The target is a DNA primase/nucleoside triphosphatase C-terminal domain-containing protein.

Target sequence: MLNVNAIENDLYAKVCDGFAEYAEKRLIKYQSVLDFLRATDLKAIVNLTTGQVYELYVGFCESRGYEKLEHTVFSRTICECGFQTHHLIKTVNGKRKKNIYFTMW

Starting antibody Fv, with VH and VL each numbered sequentially: VH: EVQLVESGGGLVQPGGSLRLSCAASGFTFDYDIVHWVRQSPGKGLEWVARIVTGNGKTRYADSVKGRFTISADTSKNTAYLQMNSLRAEDTAIYYCSRADPYLYDALAYWGQGTLVTVSS VL: DIQMTQSPILLSASVGDRVTITCRASQDILAALAWYQQRTNGSPRLLIYSSSNLQSGVPSRFSGSRSGTDFTLTISSLQPEDEADYYCQQNLRTPWTFGAGTKVEIK

Structure prediction before any mutation:
Amino acid sequence: MLNVNAIENDLYAKVCDGFAEYAEKRLIKYQSVLDFLRATDLKAIVNLTTGQVYELYVGFCESRGYEKLEHTVFSRTICECGFQTHHLIKTVNGKRKKNIYFTMW
Amino acid sequence: EVQLVESGGGLVQPGGSLRLSCAASGFTFDYDIVHWVRQSPGKGLEWVARIVTGNGKTRYADSVKGRFTISADTSKNTAYLQMNSLRAEDTAIYYCSRADPYLYDALAYWGQGTLVTVSS
Amino acid sequence: DIQMTQSPILLSASVGDRVTITCRASQDILAALAWYQQRTNGSPRLLIYSSSNLQSGVPSRFSGSRSGTDFTLTISSLQPEDEADYYCQQNLRTPWTFGAGTKVEIK
């Protein structure tokens, strides 16, 4: 399993600041994503598949009564703020599997 | 300095009604998430209901749907739980709790609890 | 509904011991798991959120970890004031369910 501890709070702070600026430009449409990013540890984001991160976002929206964005809109929004997606191979349930992950580079 | 104080508990017969209050201080109910969670010896901690004060959206546990109503009055900085058609299994200490949005809505603030006893 | 199975139900240990409490989710809840402490006659107190993040004001001897659907609360060196009941709670999907609790006693 990749160790993402090298992705530190500095990168997380930049993502949060960049996304806040982005959300202001798009008005309140993306408030749920902004709040989610501010509520969520960067380690949780980069250690989950993009689908798992989306499910965590959906759970957050359920808790707060937000109308969730669709997965593709959510992923695009996050990537516009500095995340990228990559296919990575990680061990899942004892098997090596290729999945898509959010990354900061 | 965030404080939550529950009140309104007491003894009530099956089929009766009771209204619990949760008075908040140290913050203003704008876009807050308030939960009711109850605790009994038989069932431990059980989530009961949640309200989002900013948009008024509610959720209920299946065990209380149709009998309990959660509400909030922002002018009084108070949340309420109206409990109707009470049953013996509703006997519990009732806590109100506030989720912290920066902690993935974990329940960071709790009141002292108020006891509801439903008995003949 | 997501069931949270907590073990052990009762744990007796000495001051200074390393204490481990386990919570298993019946479905994948990702990292959406909180730990609470409740002392006798007290209200629950948040210790850990999102499976591994320490709440402000909680001593560093407390830590949380996740392996799949198995979650662990660890007290690295048990102190007298840690005598309490401990509960896990998943908060990914409604209804937000708690484990049955673990009572930690000092020998």

All structures and binding outcomes here are predictions from a modeled interface, not measurements.

What happens when the starting design, our first reference, receives VL T94L in CDR-L3?

Result: The substitution is predicted to be neutral. Threonine rests against target E62, and leucine keeps that contact while adding a hydrogen bond from its own backbone. Nearby, VL R93 gains contacts with target E55 and V58. However, VH Y102 loses target R38, and VH Y104 trades target L56 for a hydrogen bond to the backbone of target D41. These gains and losses may cancel, and the reference stays unchanged.

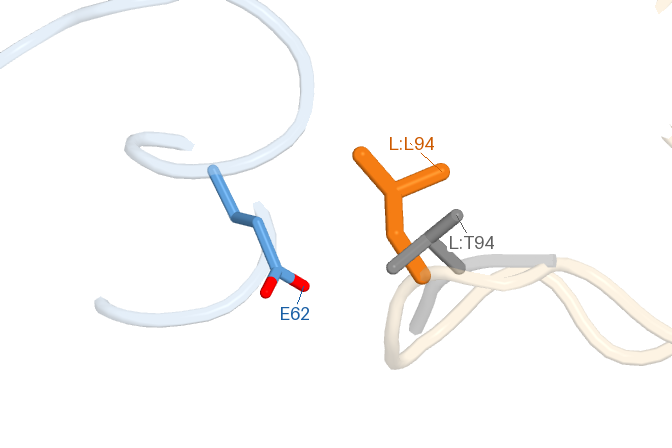
VL T94L beside target E62, with the old side chain in gray, the new one in orange and the target in blue. Dashes in these pictures mark polar contacts in a single prediction; the description keeps to bonds found in a majority of the models.

How does the design respond to VH Y104I in CDR-H3?

Result: This variant is predicted to bind far worse. The tyrosine lies against target L56 and F60 and hydrogen-bonds to the backbone of both. Isoleucine is hydrophobic too, but lacks the ring and hydroxyl that probably suit this stretch of helix. The variant cannot be placed reliably on the target, and tyrosine stays.

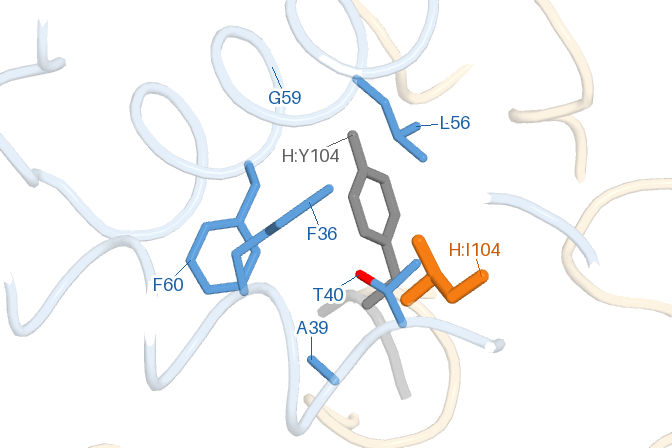
VH Y104I with target F36, L56, F60 and their neighbors.

What does VL L92N, a polar substitution in CDR-L3, do?

Result: The predicted effect is strongly negative. The original leucine meets target L56, pairing two nonpolar side chains. The variant's pose is uncertain, but an amide would plausibly be a poor partner for that surface. The reference keeps its leucine.

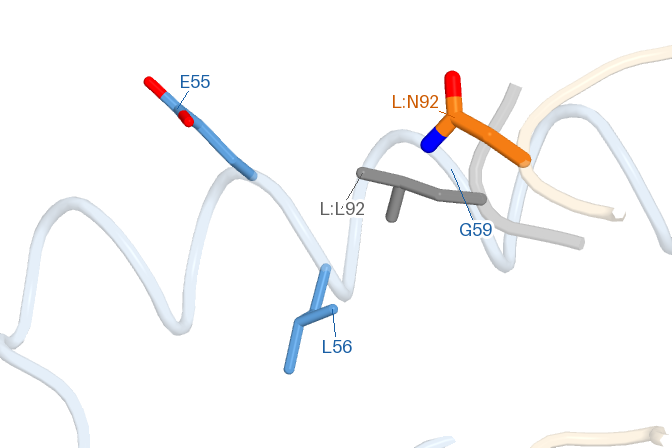
VL L92N near target E55, L56 and G59.

What if CDR-H2 receives an aromatic ring through VH R50W?

Result: The substitution is predicted to weaken binding greatly. Arginine donates hydrogen bonds to the backbone of target E62 and S63, near the end of a helix. A rigid indole probably cannot reproduce them, although the model gives no dependable arrangement to check. The variant is set aside.

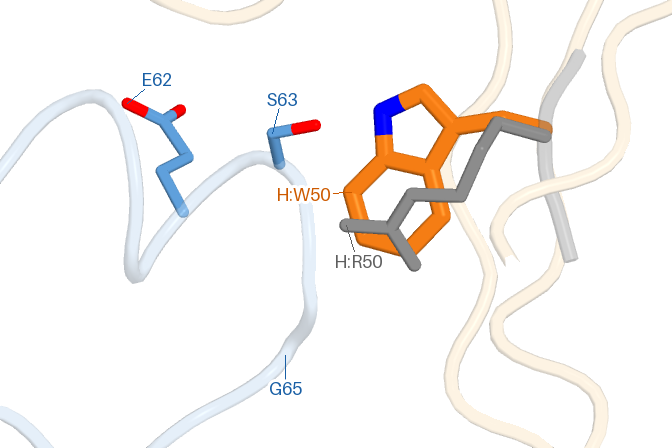
VH R50W laid onto the reference pose, with target E62, S63 and G65.

How do VH I33Q in CDR-H1 and VL N53Y in CDR-L2 fare together?

Result: The pair is predicted to be highly deleterious. In the reference, VH I33 leans on target R64 and VL N53 hydrogen-bonds to target D41. Either contact could suffer, but with two simultaneous changes and no trustworthy pose, the loss cannot be assigned to one. Neither is kept.

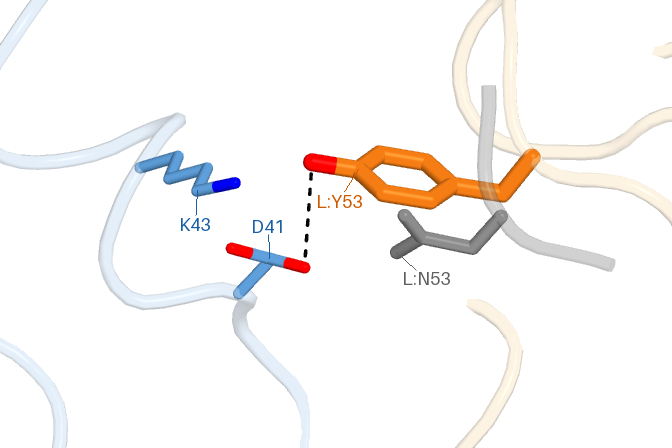
VL N53Y with target D41 and K43.

What about VH R50K, which puts a different positive side chain in CDR-H2?

Result: Binding is predicted to be much worse, so arginine remains. Where the lysine sits is unresolved. Taken with the tryptophan variant, this suggests that neither charge nor bulk is enough, and that the backbone of target E62 and S63 favors arginine's reach and multiple hydrogen-bond donors.

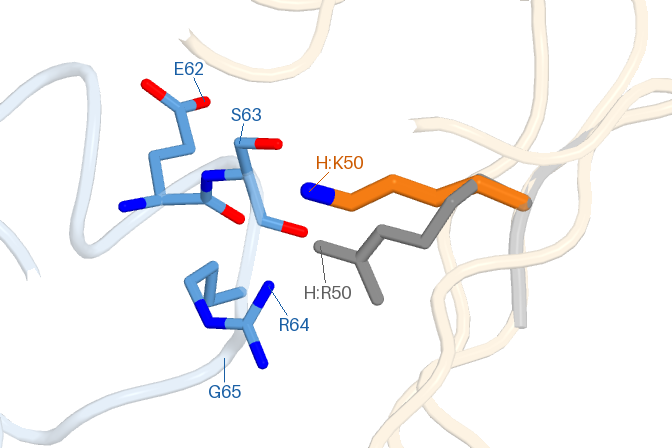
VH R50K laid onto the reference pose, beside target E62 through G65.

What follows from VL L30H in CDR-L1?

Result: This substitution is predicted to be harmful and is dropped. Leucine nestles against target Q52, E55 and L56 along a helix. A more polar, flat ring may fit that patch less well, though its contacts cannot be read with confidence.

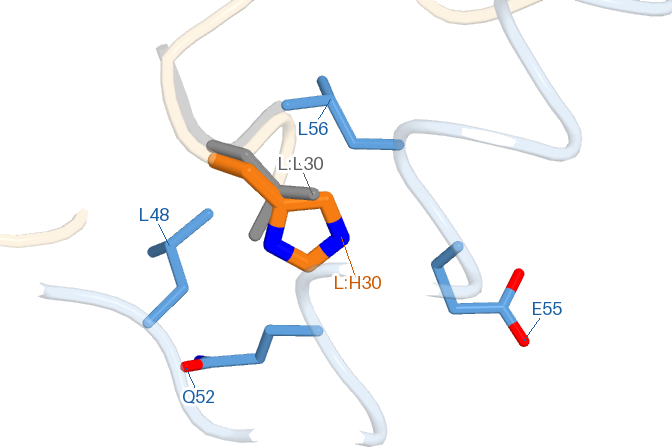
VL L30H among target L48, Q52, E55 and L56.

What is the effect of two histidines, VH V52H in CDR-H2 and VL T94H in CDR-L3?

Result: The variant is predicted to bind far worse. In the reference, VH V52 touches target R64 and VL T94 touches target E62. Larger rings might crowd either site, but the model settles on no clear pose and neither substitution is tested alone. Both are discarded.

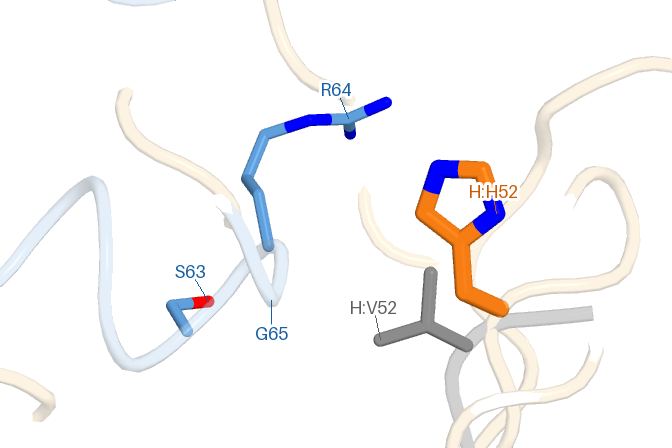
VH V52H near target S63, R64 and G65.

What happens when VH D30S in CDR-H1 accompanies VL T94L?

Result: The predicted effect is positive, and this variant becomes the reference. VL L94 again contacts target E62 and hydrogen-bonds to it through its backbone, while VL R93 gains a hydrogen bond to the backbone of target E55 and a contact with target V58. VH Y102 loses target R38, and VH Y104 loses target L56.

Since VL T94L alone is predicted to be neutral, VH D30S appears to matter, at least in this combination. Yet neither aspartate nor serine at that position makes a steady target contact, so the contacts do not explain the gain.

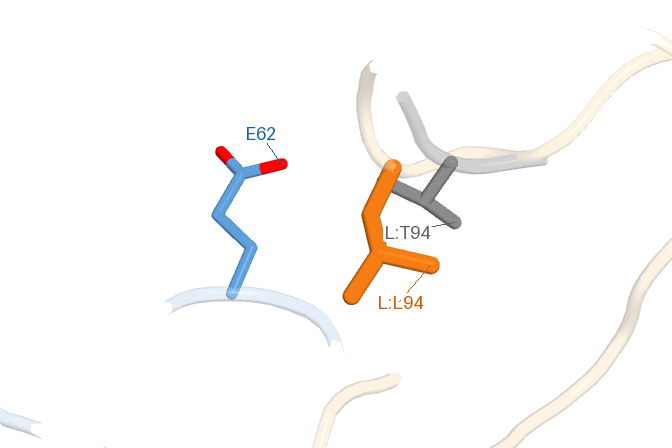
VL T94L beside target E62.

How does VL R93I in CDR-L3 compare with this new reference?

Result: It is predicted to be very harmful. Arginine forms a salt bridge with target E55, hydrogen-bonds to that residue's backbone and lies against target V58. Isoleucine can supply neither polar interaction through its side chain, which probably accounts for the loss, although its placement is uncertain. Arginine is retained.

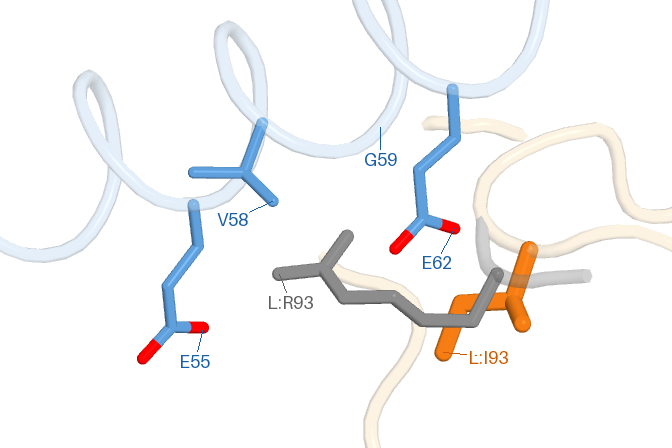
VL R93I with target E55, V58, G59 and E62.

What does shortening a CDR-L1 side chain with VL L30V do?

Result: The substitution is predicted to strengthen binding and is carried forward. In the current reference, leucine contacts target Q52 and L56. Valine keeps both and adds target L48. Considered alongside the histidine variant, this suggests that a compact nonpolar group settles best into this partly hydrophobic patch.

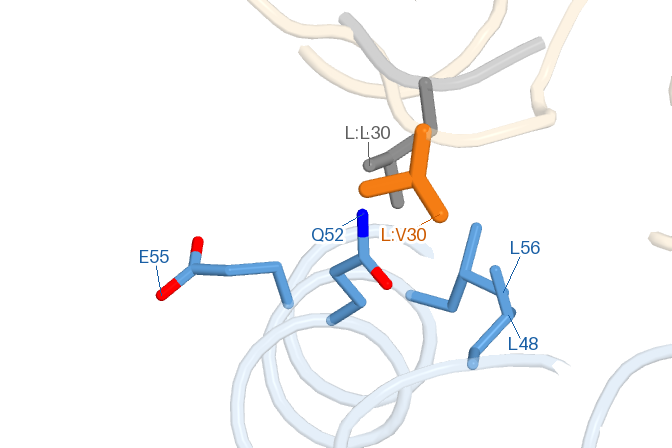
VL L30V among target L48, Q52, E55 and L56.

What if VL N53R adds a positive charge to CDR-L2?

Result: Predicted binding is about the same. Asparagine's hydrogen bond to target D41 gives way to packing and a salt bridge with the same residue. The new attraction may be offset by the cost of stripping water from the charges and ordering a long side chain. The reference keeps asparagine.

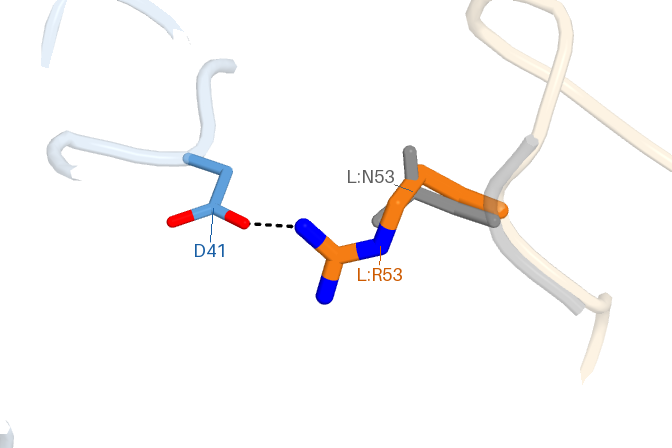
VL N53R beside target D41.

How does exchanging aromatic residues in CDR-L3, with VL W96Y, turn out?

Result: The exchange is predicted to be harmless, with no clear benefit, and is not adopted. Tryptophan rests on target S63, whereas tyrosine only grazes it, and VH D105 also loses its packing against target R64. These particular packing contacts seem to allow some latitude.

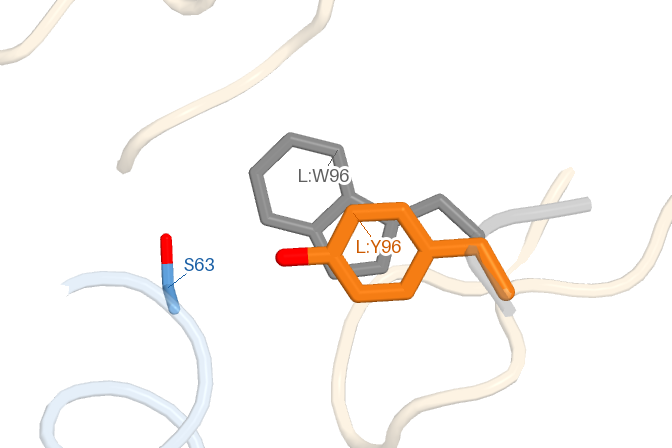
VL W96Y beside target S63.

What comes of VL I29W, a larger side chain in CDR-L1?

Result: The predicted effect is strongly negative, so isoleucine stays. Isoleucine only brushes target L56, while tryptophan reaches target Q52, E55 and L56. VH Y104 and VL R93 also gain contacts. However, VL V30 loses target L48 and Q52, and VH R59 loses its salt bridge with target E62. The large ring appears to shift the interface, creating contacts at the expense of more useful ones.

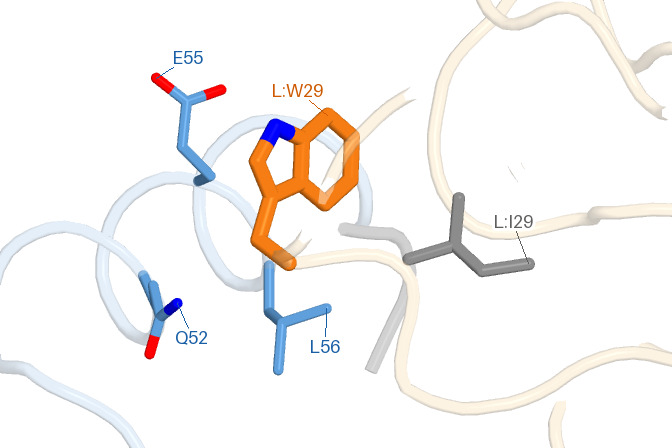
VL I29W with target Q52, E55 and L56, the reference binder laid onto the variant's pose.

What happens when VH I33V removes one carbon from CDR-H1?

Result: This variant is predicted to bind better and becomes the reference. Valine sits against target R64 just as isoleucine does, and VH P101 in CDR-H3 now contacts that arginine too. The smaller side chain may let the neighboring loop close in around it.

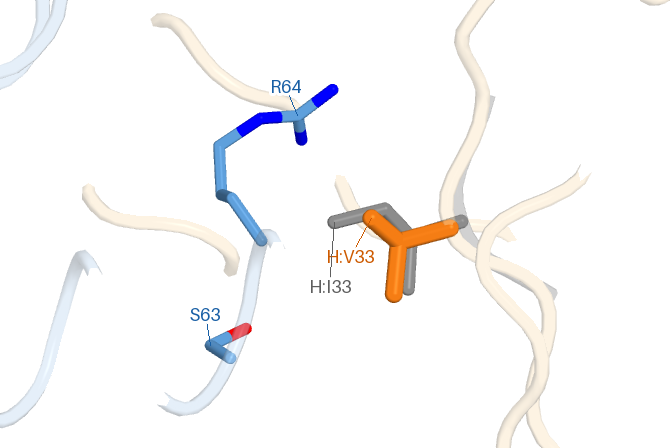
VH I33V with target S63 and R64.

How does a positive charge in CDR-L3, from VL L92R, affect the design?

Result: It is predicted to weaken binding. Arginine contacts target E55 and forms a salt bridge with it, but leucine's contact with target L56 disappears, as does the hydrogen bond from VL R93 to the target E55 backbone. As with asparagine here, the likely lesson is that nonpolar packing suits this position better than a polar group. Leucine is kept.

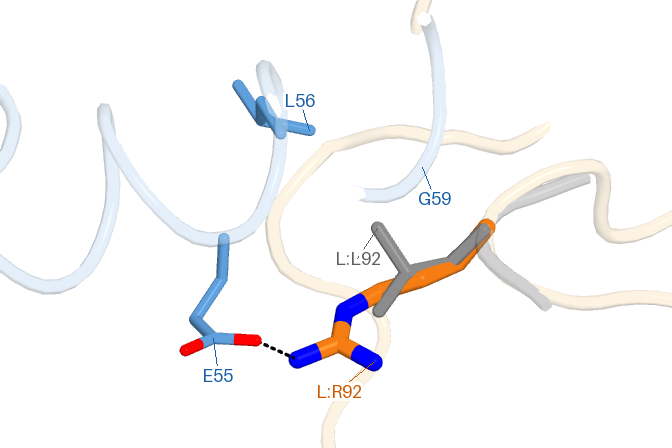
VL L92R near target E55, L56 and G59.

What does VH Y102M do in CDR-H3?

Result: The substitution is predicted to be neutral, leaving the reference as it is. Both tyrosine and methionine lie against target R38, suggesting that this contact needs neither an aromatic ring nor a hydroxyl.

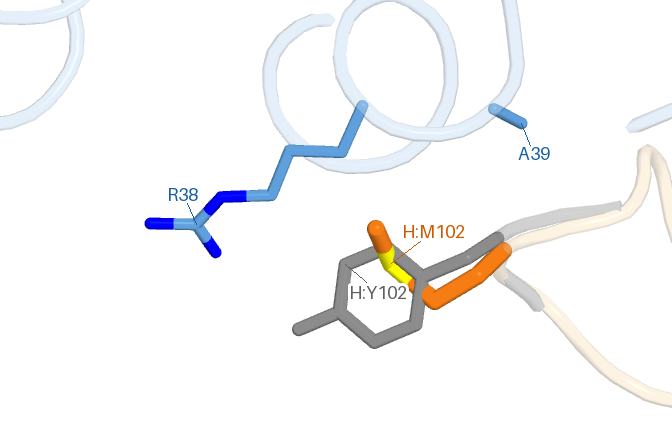
VH Y102M with target R38 and A39.

The best design overall carries VH D30S, VH I33V, VL L30V and VL T94L, and is predicted to bind far better than the starting design.

Final sequence: VH: EVQLVESGGGLVQPGGSLRLSCAASGFTFSYDVVHWVRQSPGKGLEWVARIVTGNGKTRYADSVKGRFTISADTSKNTAYLQMNSLRAEDTAIYYCSRADPYLYDALAYWGQGTLVTVSS VL: DIQMTQSPILLSASVGDRVTITCRASQDIVAALAWYQQRTNGSPRLLIYSSSNLQSGVPSRFSGSRSGTDFTLTISSLQPEDEADYYCQQNLRLPWTFGAGTKVEIK

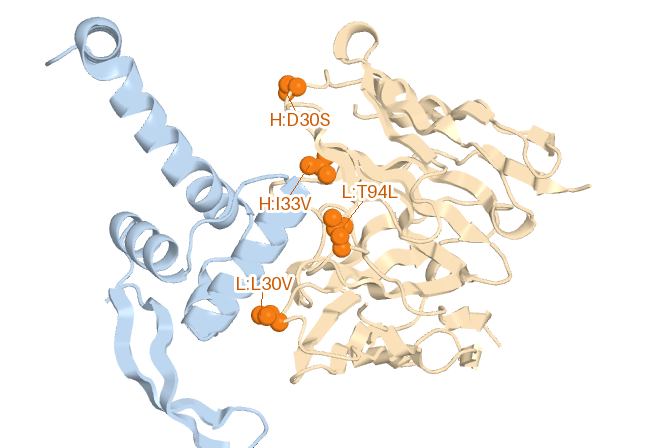
The final complex, with the target in pale blue, the binder in pale orange and the side chains that differ from the start as orange spheres.

What, then, does this target want from a binder? The predictions favor a grip on the target helix running from Q52 to R64. At its far end, they favor arginine at VH 50 for hydrogen bonds to the backbone of target E62 and S63. Target R64 is surrounded by compact nonpolar residues, VH V33, V52 and P101, and pairs with the negative charge of VH D105. VH Y31 and K57 add hydrogen bonds nearby and VH R59 forms a salt bridge with target E62, although no variant tests these three, VH P101 or VH D105.

Along the helix, the predictions favor tyrosine at VH 104 against target F36, L56 and F60, leucine at VL 92 against target L56, and a small hydrophobic residue at VL 30. Arginine at VL 93 complements target E55. Serine at VH 30 with leucine at VL 94 is favored as a pair, while VL 53, VL 96 and VH 102 each tolerate at least one alternative.

The predictions argue against replacing VH R50, VH Y104 or VL R93, putting polar groups at VL 30 or VL 92, and adding a bulky ring at VL 29. Modest trimming of nonpolar side chains fares better here than adding salt bridges or bulk.